An arginine in a loop of the target, a DUF982 domain-containing protein from the Rhizobium/Agrobacterium group, is met by both chains of the starting antibody Fv. All structures and outcomes here are computed by comparing modelled interfaces, and none is measured.

Target sequence: MSGGQKMISSSAREDIVQWRVPVAIRIGYGPIELVQGPAEACRYLADRWPFVGGTYHDLAESRCRAAMYRRASVEEARNIFISAAQEACLLD

Starting design: VH: QVQLQQSGAEVMKPGASVKISCKGTGYNVLKRFMEWVKQRPGHGLERIGEIFLKTGYTNYNEKFRGKATFTADKSSKTAYMQLSSLTSEDSAVYYCARQDDYNFAMDYWGQGTSVTVSS VL: DVLMTQTPLSLPVSLGDQASISCRSSQSFVYEDGEEFLEWYLQKPGQSPKLLIYKVSNLFSGVPDRFSGSGSGTDFTLKISRVEAEDLGVYYCFQMPGESSTFGGGTKLEIK

This is the structural model for those sequences.
Amino acid sequence: MSGGQKMISSSAREDIVQWRVPVAIRIGYGPIELVQGPAEACRYLADRWPFVGGTYHDLAESRCRAAMYRRASVEEARNIFISAAQEACLLD
Amino acid sequence: QVQLQQSGAEVMKPGASVKISCKGTGYNVLKRFMEWVKQRPGHGLERIGEIFLKTGYTNYNEKFRGKATFTADKSSKTAYMQLSSLTSEDSAVYYCARQDDYNFAMDYWGQGTSVTVSS
Amino acid sequence: DVLMTQTPLSLPVSLGDQASISCRSSQSFVYEDGEEFLEWYLQKPGQSPKLLIYKVSNLFSGVPDRFSGSGSGTDFTLKISRVEAEDLGVYYCFQMPGESSTFGGGTKLEIK
């Protein structure tokens, strides 16, 4: 992490959080979609998820939101998102 | 009225284990992280880690890995922290606190549980 | 790990004075949406810590408007415009980047 606001420029978004390996999901009969990081994962969990109230859905929303701001482990948030996707039968 | 109620003070011998509790009321306890914080006299505050009660998911500050173990009872909406292999450095007041889902701050705190380790 | 340094360690005041407490972090995070996450907590004698300010400058519910937070990057300030007796205690700043978390060492606000 670079220090201070002067280390983060408009052309360099080094604090934009992405996973080393995207998570592949399929919603319904749609195409395979690659989820690149916790911010994108939050949008899927909020807007594209097939049901509400799953056990891992709540945890994934919490951890991906925190991971966007590095308040939680970025790669652990990925693991939790995978658990939510498995719960929703979206991994394939 | 969000409340976090902790168990009472404990006096323990070195080498023993102790388990303290934190029960949440007045909010959806299962859908929030509960944080644990240590305060030794003269040493300020140290975050130990957190538990998500609905799943039992835990995250520990590395300093406390192997020392602290979090568990939860979903039906009673109670989180537990066990401290193992107690030493005098574990003598402290231990707090639980609720983490807000959006701003991540510890917005409501328990009253604290004093643990005293003496020979 | 993020190191949080608070100054002063002790701040003696008279009631009605303005007070200013500094928190400096060893590392800065400014996220894409401009958000910064820095909290201030007050622990009054014999009590649990209480949240005063979240996200640098937002007053928590029930906190009097004589408190204000400011700063960005690595330098943050808590100000009390007119100190009252109930404001006495130890003030802590806090950030939790990733799995690391750090409270500042605390600043004791006390009567001269």

Numbering runs sequentially along each chain. Antibody residues are marked VH or VL, and unmarked residues belong to the target. The arginine is Arg71, and next to its loop lies a helical face bearing Asp58, Leu59, Arg63 and Arg65. Each variant is compared with the baseline, the best design up to that point.

## Variant 1

Q: Judge VL M96S + VL G98E: does predicted binding drop?

A: No, it climbs, and this becomes the baseline. In CDR-L3, VL Ser96 keeps methionine's backbone hydrogen bond to Arg71 while adding a second bond and close contact with it. VL Glu98 keeps glycine's backbone bond to Arg70, and now lies against Ala72 and Ser73, bonding to the latter's backbone. A fuller polar fit to this loop probably outweighs a lost bond between VL Asp33 and Tyr69, though the two changes share the credit.

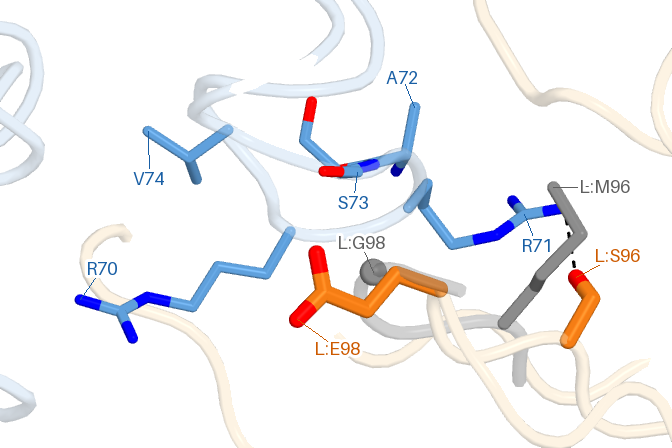
VL M96S + VL G98E beside Arg70 to Val74, with old side chains gray, new ones orange and target residues blue. Throughout, dashed lines are the polar contacts of just the one model drawn; the text counts only contacts that most of the models share.

## Variant 2

Q: Evaluate VH F33W + VH F104Q: is the predicted binder better, worse or equivalent?

A: Worse, so the baseline stands. In CDR-H1, VH Trp33 keeps phenylalanine's contacts with Leu59 and Arg63 and adds a hydrogen bond to Ser62. In CDR-H3, the VH Phe104 ring lay against Arg65, Ala66, Tyr69 and Arg71, whereas glutamine retains only Ala66, with a backbone bond to Arg71. VH Asp101 and VH Tyr102 also lose contacts with Arg65. The missing ring is the likelier cost.

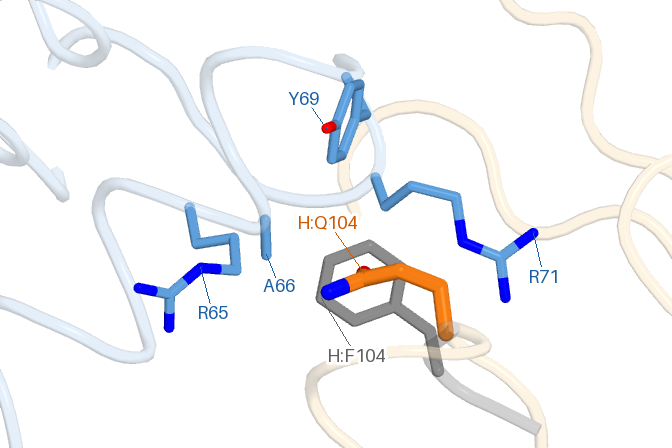
VH F104Q with Arg65, Ala66, Tyr69 and Arg71.

## Variant 3

Q: Does predicted binding survive VH Q99D + VH D101W intact?

A: No, it weakens, and neither CDR-H3 change is kept. VH Gln99 only grazed Arg71, and aspartate there finds no lasting partner. VH Asp101 made a hydrogen bond to Ser62, plus a salt bridge and backbone bond to Arg65. Tryptophan gives these up to rest against Asp58, Glu61 and Ser62, a polar patch that probably offers little to a large ring.

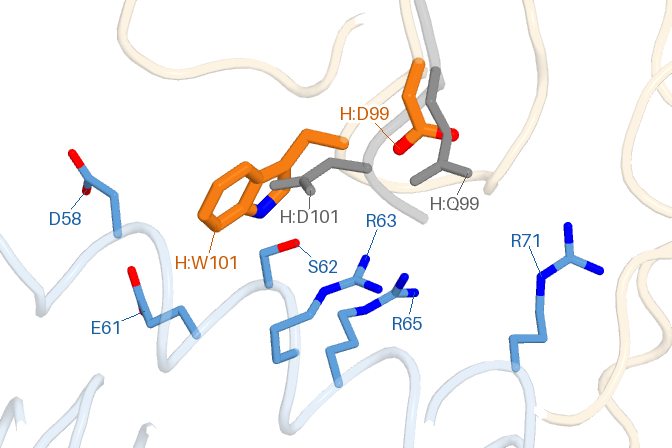
VH Q99D + VH D101W with Asp58, Glu61, Ser62, Arg63, Arg65 and Arg71.

## Variant 4

Q: Does VH Y57D + VL E32L reduce predicted affinity?

A: Yes, severely, and the variant is discarded. VH Tyr57 in CDR-H2 covered Leu59, Glu76 and Ile80, while VL Glu32 in CDR-L1 touched Ile16 and bonded to the Val17 backbone. The variant has no reliable modelled pose, so its contacts cannot be read. Aspartate would plausibly suit neither the two hydrophobic residues nor the acidic Glu76, but either change could contribute.

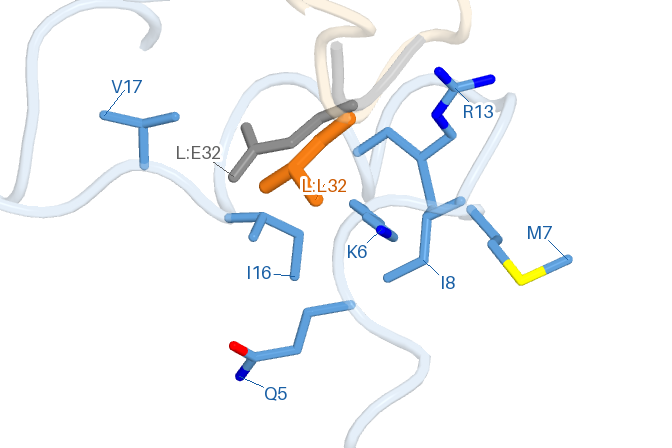
VL E32L, laid onto the earlier design's pose, near Met7, Arg13, Ile16 and Val17.

## Variant 5

Q: Does VH E50D leave predicted binding intact?

A: No, it impairs it, so glutamate stays. VH Glu50 forms a salt bridge with Arg63, whereas aspartate makes no steady contact with the target. The charge is the same, but the side chain is one carbon shorter and apparently cannot reach. A new contact between VL Phe29 and Met7 does not compensate.

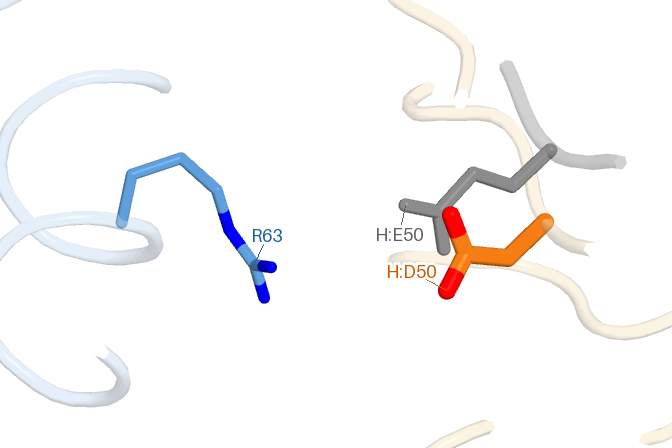
VH E50D with Arg63.

## Variant 6

Q: Would you keep VH F52L or drop it?

A: Drop it; predicted binding suffers greatly. VH Phe52 in CDR-H2 rests against Asp58 and Leu59, and with leucine the model finds no dependable pose. Both side chains are hydrophobic, so the size and flat face of the ring seem to be what matters against this helix.

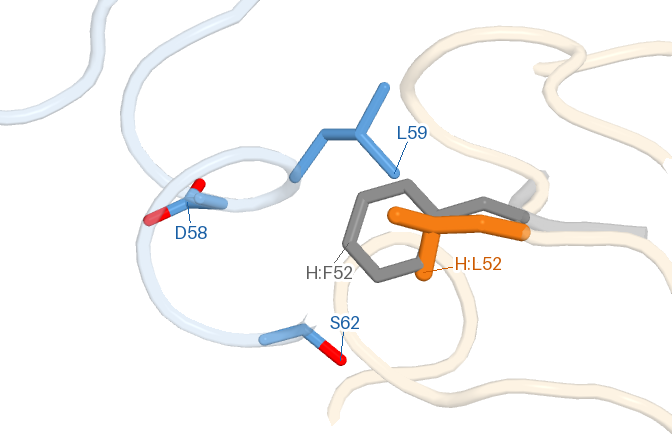
VH F52L, laid onto the earlier design's pose, with Asp58, Leu59 and Ser62.

## Variant 7

Q: Judge VH F104L + VL Y31A: does predicted binding drop?

A: Yes, it drops, and the baseline is unchanged. VH Leu104 preserves more of phenylalanine's contacts than glutamine did, touching Ala66, Tyr69 and Arg71, but it too misses Arg65. VH Tyr102 again loses that arginine as well. In CDR-L1, VL Ala31 keeps tyrosine's contact with Tyr69 but not with Arg70. Both replacements of VH Phe104 suggest that its ring helps hold Arg65, although neither is tested alone.

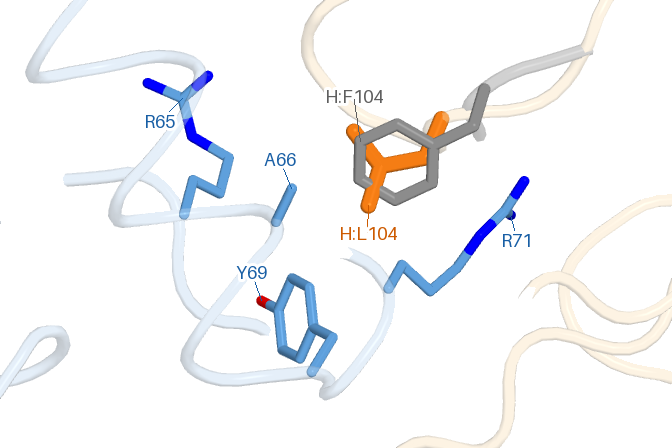
VH F104L with Arg65, Ala66, Tyr69 and Arg71.

## Variant 8

Q: Evaluate VH F33W alone: is the predicted binder better, worse or equivalent?

A: Better, and it becomes the baseline. Tryptophan covers Leu59 and Arg63 as phenylalanine did, and its ring NH can donate the new hydrogen bond to Ser62. Nearby, VH Phe52 gains contact with Ser62 and VH Asn59 bonds to Glu76, while VH Lys54 loses its bond to the Gly53 backbone. This result points to VH F104Q as the liability in variant 2.

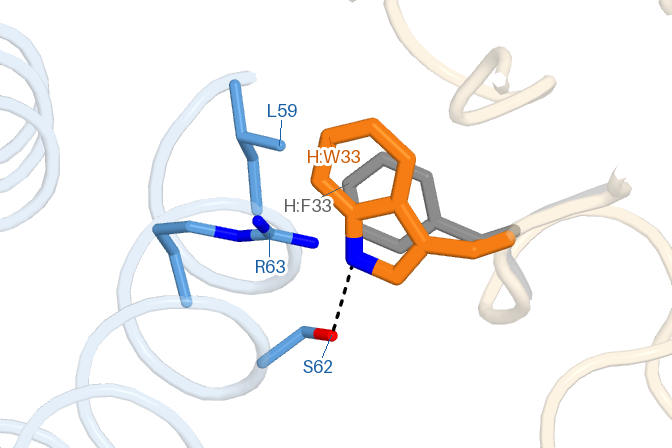
VH F33W with Leu59, Ser62 and Arg63.

## Variant 9

Q: Does predicted binding survive VH K54G + VH D101K + VL E32S intact?

A: No, it weakens, and the variant is set aside. VH Lys54 formed a salt bridge with Asp58, whereas glycine merely brushes Thr55. VH Asp101 paired with Arg65, and lysine brings a like charge that hardly meets it. Neither glutamate nor serine at VL 32 holds a steady contact. Two salt bridges disappear, but the pose also shifts, so blame is hard to assign.

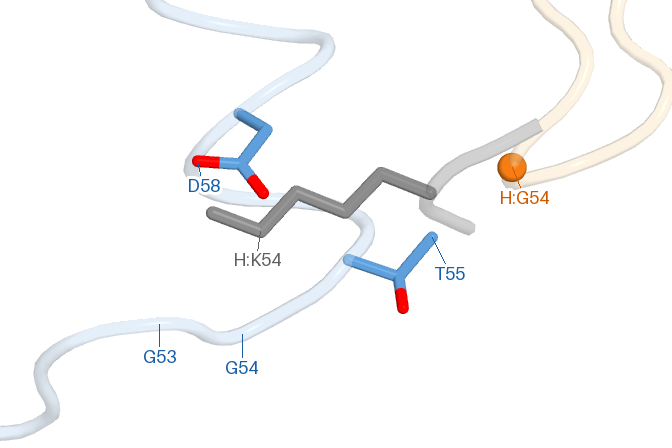
VH K54G with Gly53, Gly54, Thr55 and Asp58.

## Variant 10

Q: Does VL E32S alone reduce predicted affinity?

A: Yes, it reduces it, and the baseline stays. VL Glu32 has no steady partner in this baseline, and serine only skims Ile16, so local contacts do not explain the result. The pose shifts, with VL Ser96 no longer nestled against Arg71 and VH Lys54 regaining its bond to the Gly53 backbone. The effect may be indirect.

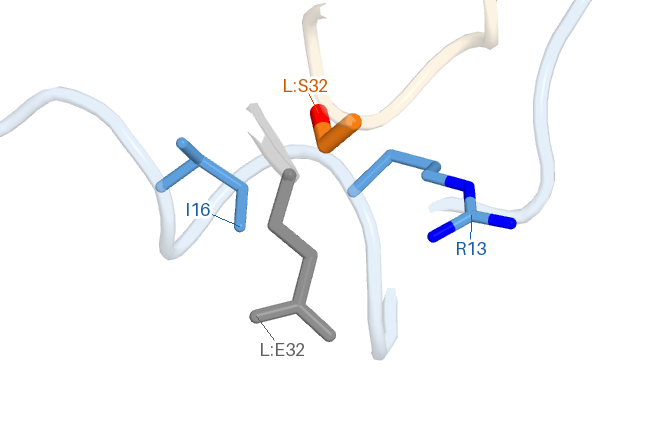
VL E32S with Arg13 and Ile16, the old binder laid onto the new pose.

## Variant 11

Q: Does VL E32S + VL P97L + VL S101H leave predicted binding intact?

A: Yes, and it improves it, so all three enter the baseline. VL Ser32 again just skims Ile16. In CDR-L3, VL Pro97 lightly touched Arg70 and Arg71, and leucine grazes only Arg70. VL Ser101 had no steady contact, but the longer histidine hydrogen-bonds to the Arg71 backbone. Some contacts go, including the backbone bond from VL Ser96 to Arg71. Since VL E32S alone is unfavorable, the gain probably comes from the CDR-L3 pair, whose effects are not separated.

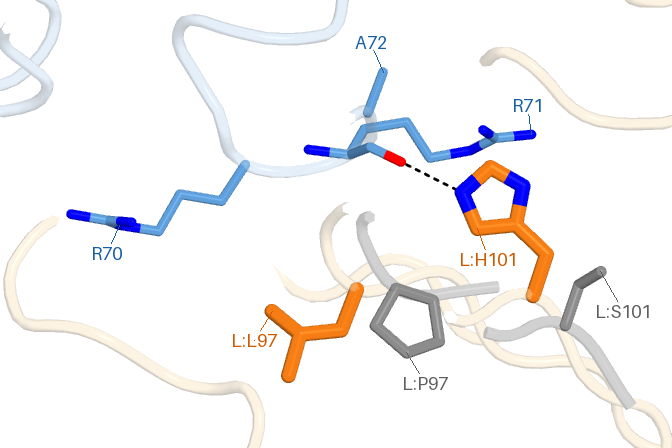
VL P97L + VL S101H with Arg70, Arg71 and Ala72.

## Variant 12

Q: Would you keep VH N59E + VH D101E + VL Y31G or drop it?

A: Either way; predicted binding hardly shifts, and the baseline is retained. VH Glu101 keeps aspartate's backbone bond to Arg65 and adds a salt bridge that this baseline lacks. However, VH Glu59 loses asparagine's hydrogen bond to Glu76, and VL Gly31 gives up tyrosine's contacts with Ile16, Val17 and Arg70, only grazing Tyr69. Gains and losses may cancel, or each may be small.

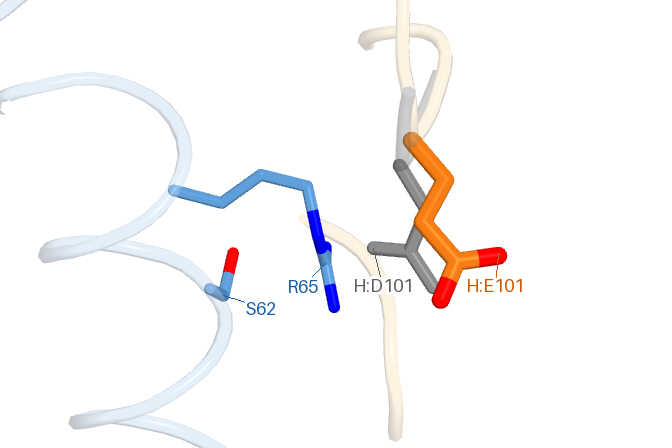
VH D101E with Ser62 and Arg65.

## Variant 13

Q: Judge VH W33F + VH K54G + VL Y31H: does predicted binding drop?

A: No, it holds about steady, and the baseline remains. VH Phe33 still covers Leu59 and Arg63 but loses the bond to Ser62, which gains one from VH Asp101. VH Gly54 forfeits the Asp58 salt bridge, and VL His31 keeps only Arg70 of tyrosine's partners. The contacts do not fully explain why so little changes, but the VH Lys54 salt bridge appears dispensable in this combination.

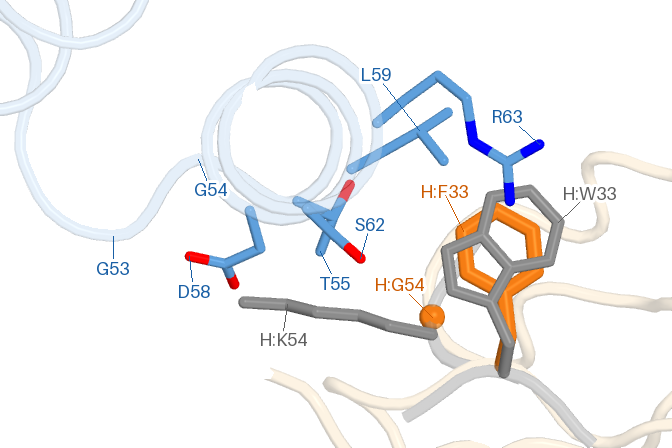
VH W33F + VH K54G with Thr55, Asp58, Leu59, Ser62 and Arg63.

## Variant 14

Q: Evaluate VH Y57I: is the predicted binder better, worse or equivalent?

A: Much worse, so tyrosine stays. VH Tyr57 spans Leu59, Glu76 and Ile80 and hydrogen-bonds to Glu76, while isoleucine reaches only Leu59. The position seems to need a long aromatic side chain with a polar tip to bridge these helical residues. That would also account for variant 4, where aspartate replaces the ring.

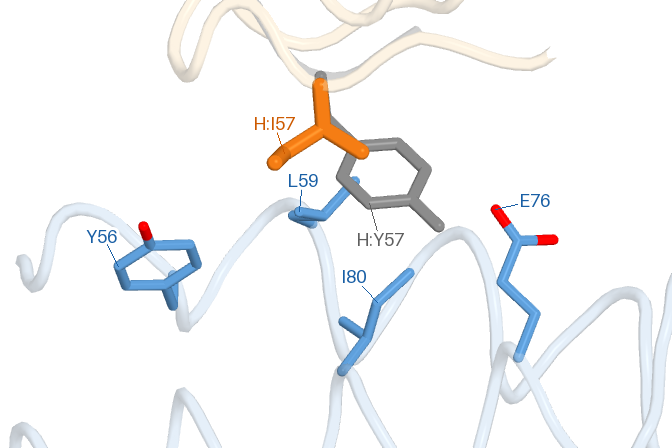
VH Y57I with Tyr56, Leu59, Glu76 and Ile80.

## Variant 15

Q: Does predicted binding survive VH W33E + VL E35K + VL E99N intact?

A: No, it weakens sharply, and none of the changes is kept. VH Glu33 still bonds to Ser62 and gains a salt bridge with Arg63, but it loses Leu59, which both aromatic residues covered. VL Lys35 touches Tyr69 as glutamate did, yet brings positive charge toward an arginine-rich site. VL Asn99 loses glutamate's hydrogen bond and close contact with Ser73. Any of these could contribute, and the extra salt bridge does not offset them.

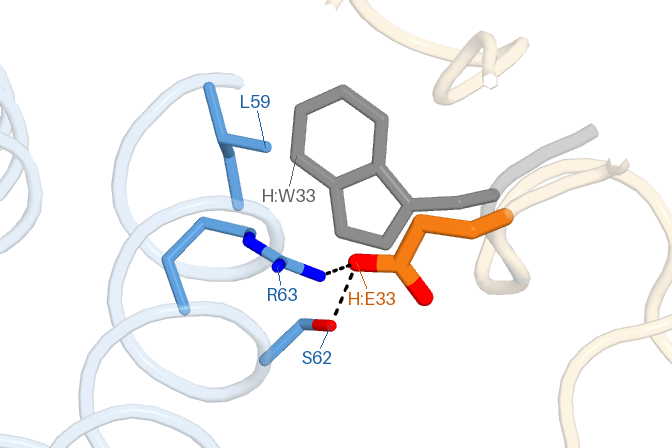
VH W33E with Leu59, Ser62 and Arg63.

## The resulting design

Variant 11 is the best overall, predicted to bind far better than the start and with a confidently modelled interface. It carries VH F33W + VL E32S + VL M96S + VL P97L + VL G98E + VL S101H.

Final design: VH: QVQLQQSGAEVMKPGASVKISCKGTGYNVLKRWMEWVKQRPGHGLERIGEIFLKTGYTNYNEKFRGKATFTADKSSKTAYMQLSSLTSEDSAVYYCARQDDYNFAMDYWGQGTSVTVSS VL: DVLMTQTPLSLPVSLGDQASISCRSSQSFVYSDGEEFLEWYLQKPGQSPKLLIYKVSNLFSGVPDRFSGSGSGTDFTLKISRVEAEDLGVYYCFQSLEESHTFGGGTKLEIK

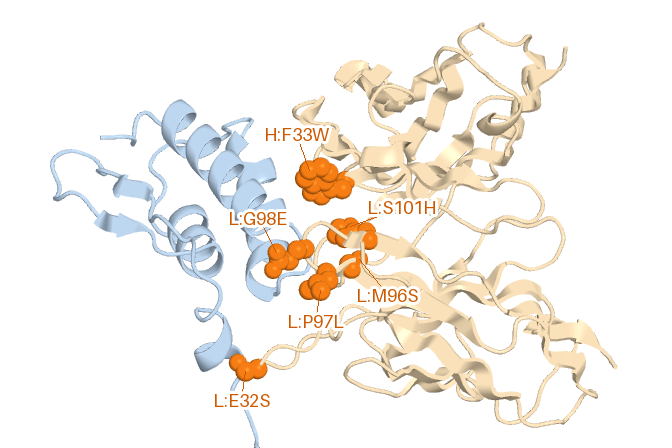
The whole final complex, with the target pale blue, the binder pale orange and side chains that differ from the start as orange spheres.

## What the target wants

On the helical face, the predictions favor aromatic side chains around Leu59: phenylalanine at VH 52, tyrosine at VH 57 reaching Glu76 and Ile80, and tryptophan at VH 33 bonding to Ser62. Arg63 calls for the full length of glutamate at VH 50. Arg65 appears best served by phenylalanine at VH 104 and an acidic residue at VH 101.

Along the loop from Arg70 to Ser73, the favored designs offer polar partners from CDR-L3. VL Ser96 and VL His101 bond to Arg71, VL Glu98 pairs with Arg70, and VL Glu99 bonds to Ser73, though none is tested alone. VL 31 and VH 54 look more tolerant.

The predictions argue most strongly against replacing the rings at VH 52 and VH 57 with smaller aliphatic side chains. They also disfavor shortening VH Glu50 and, on the weaker evidence of combined changes, removing the rings at VH 33 or VH 104 or adding lysines near the target's arginines.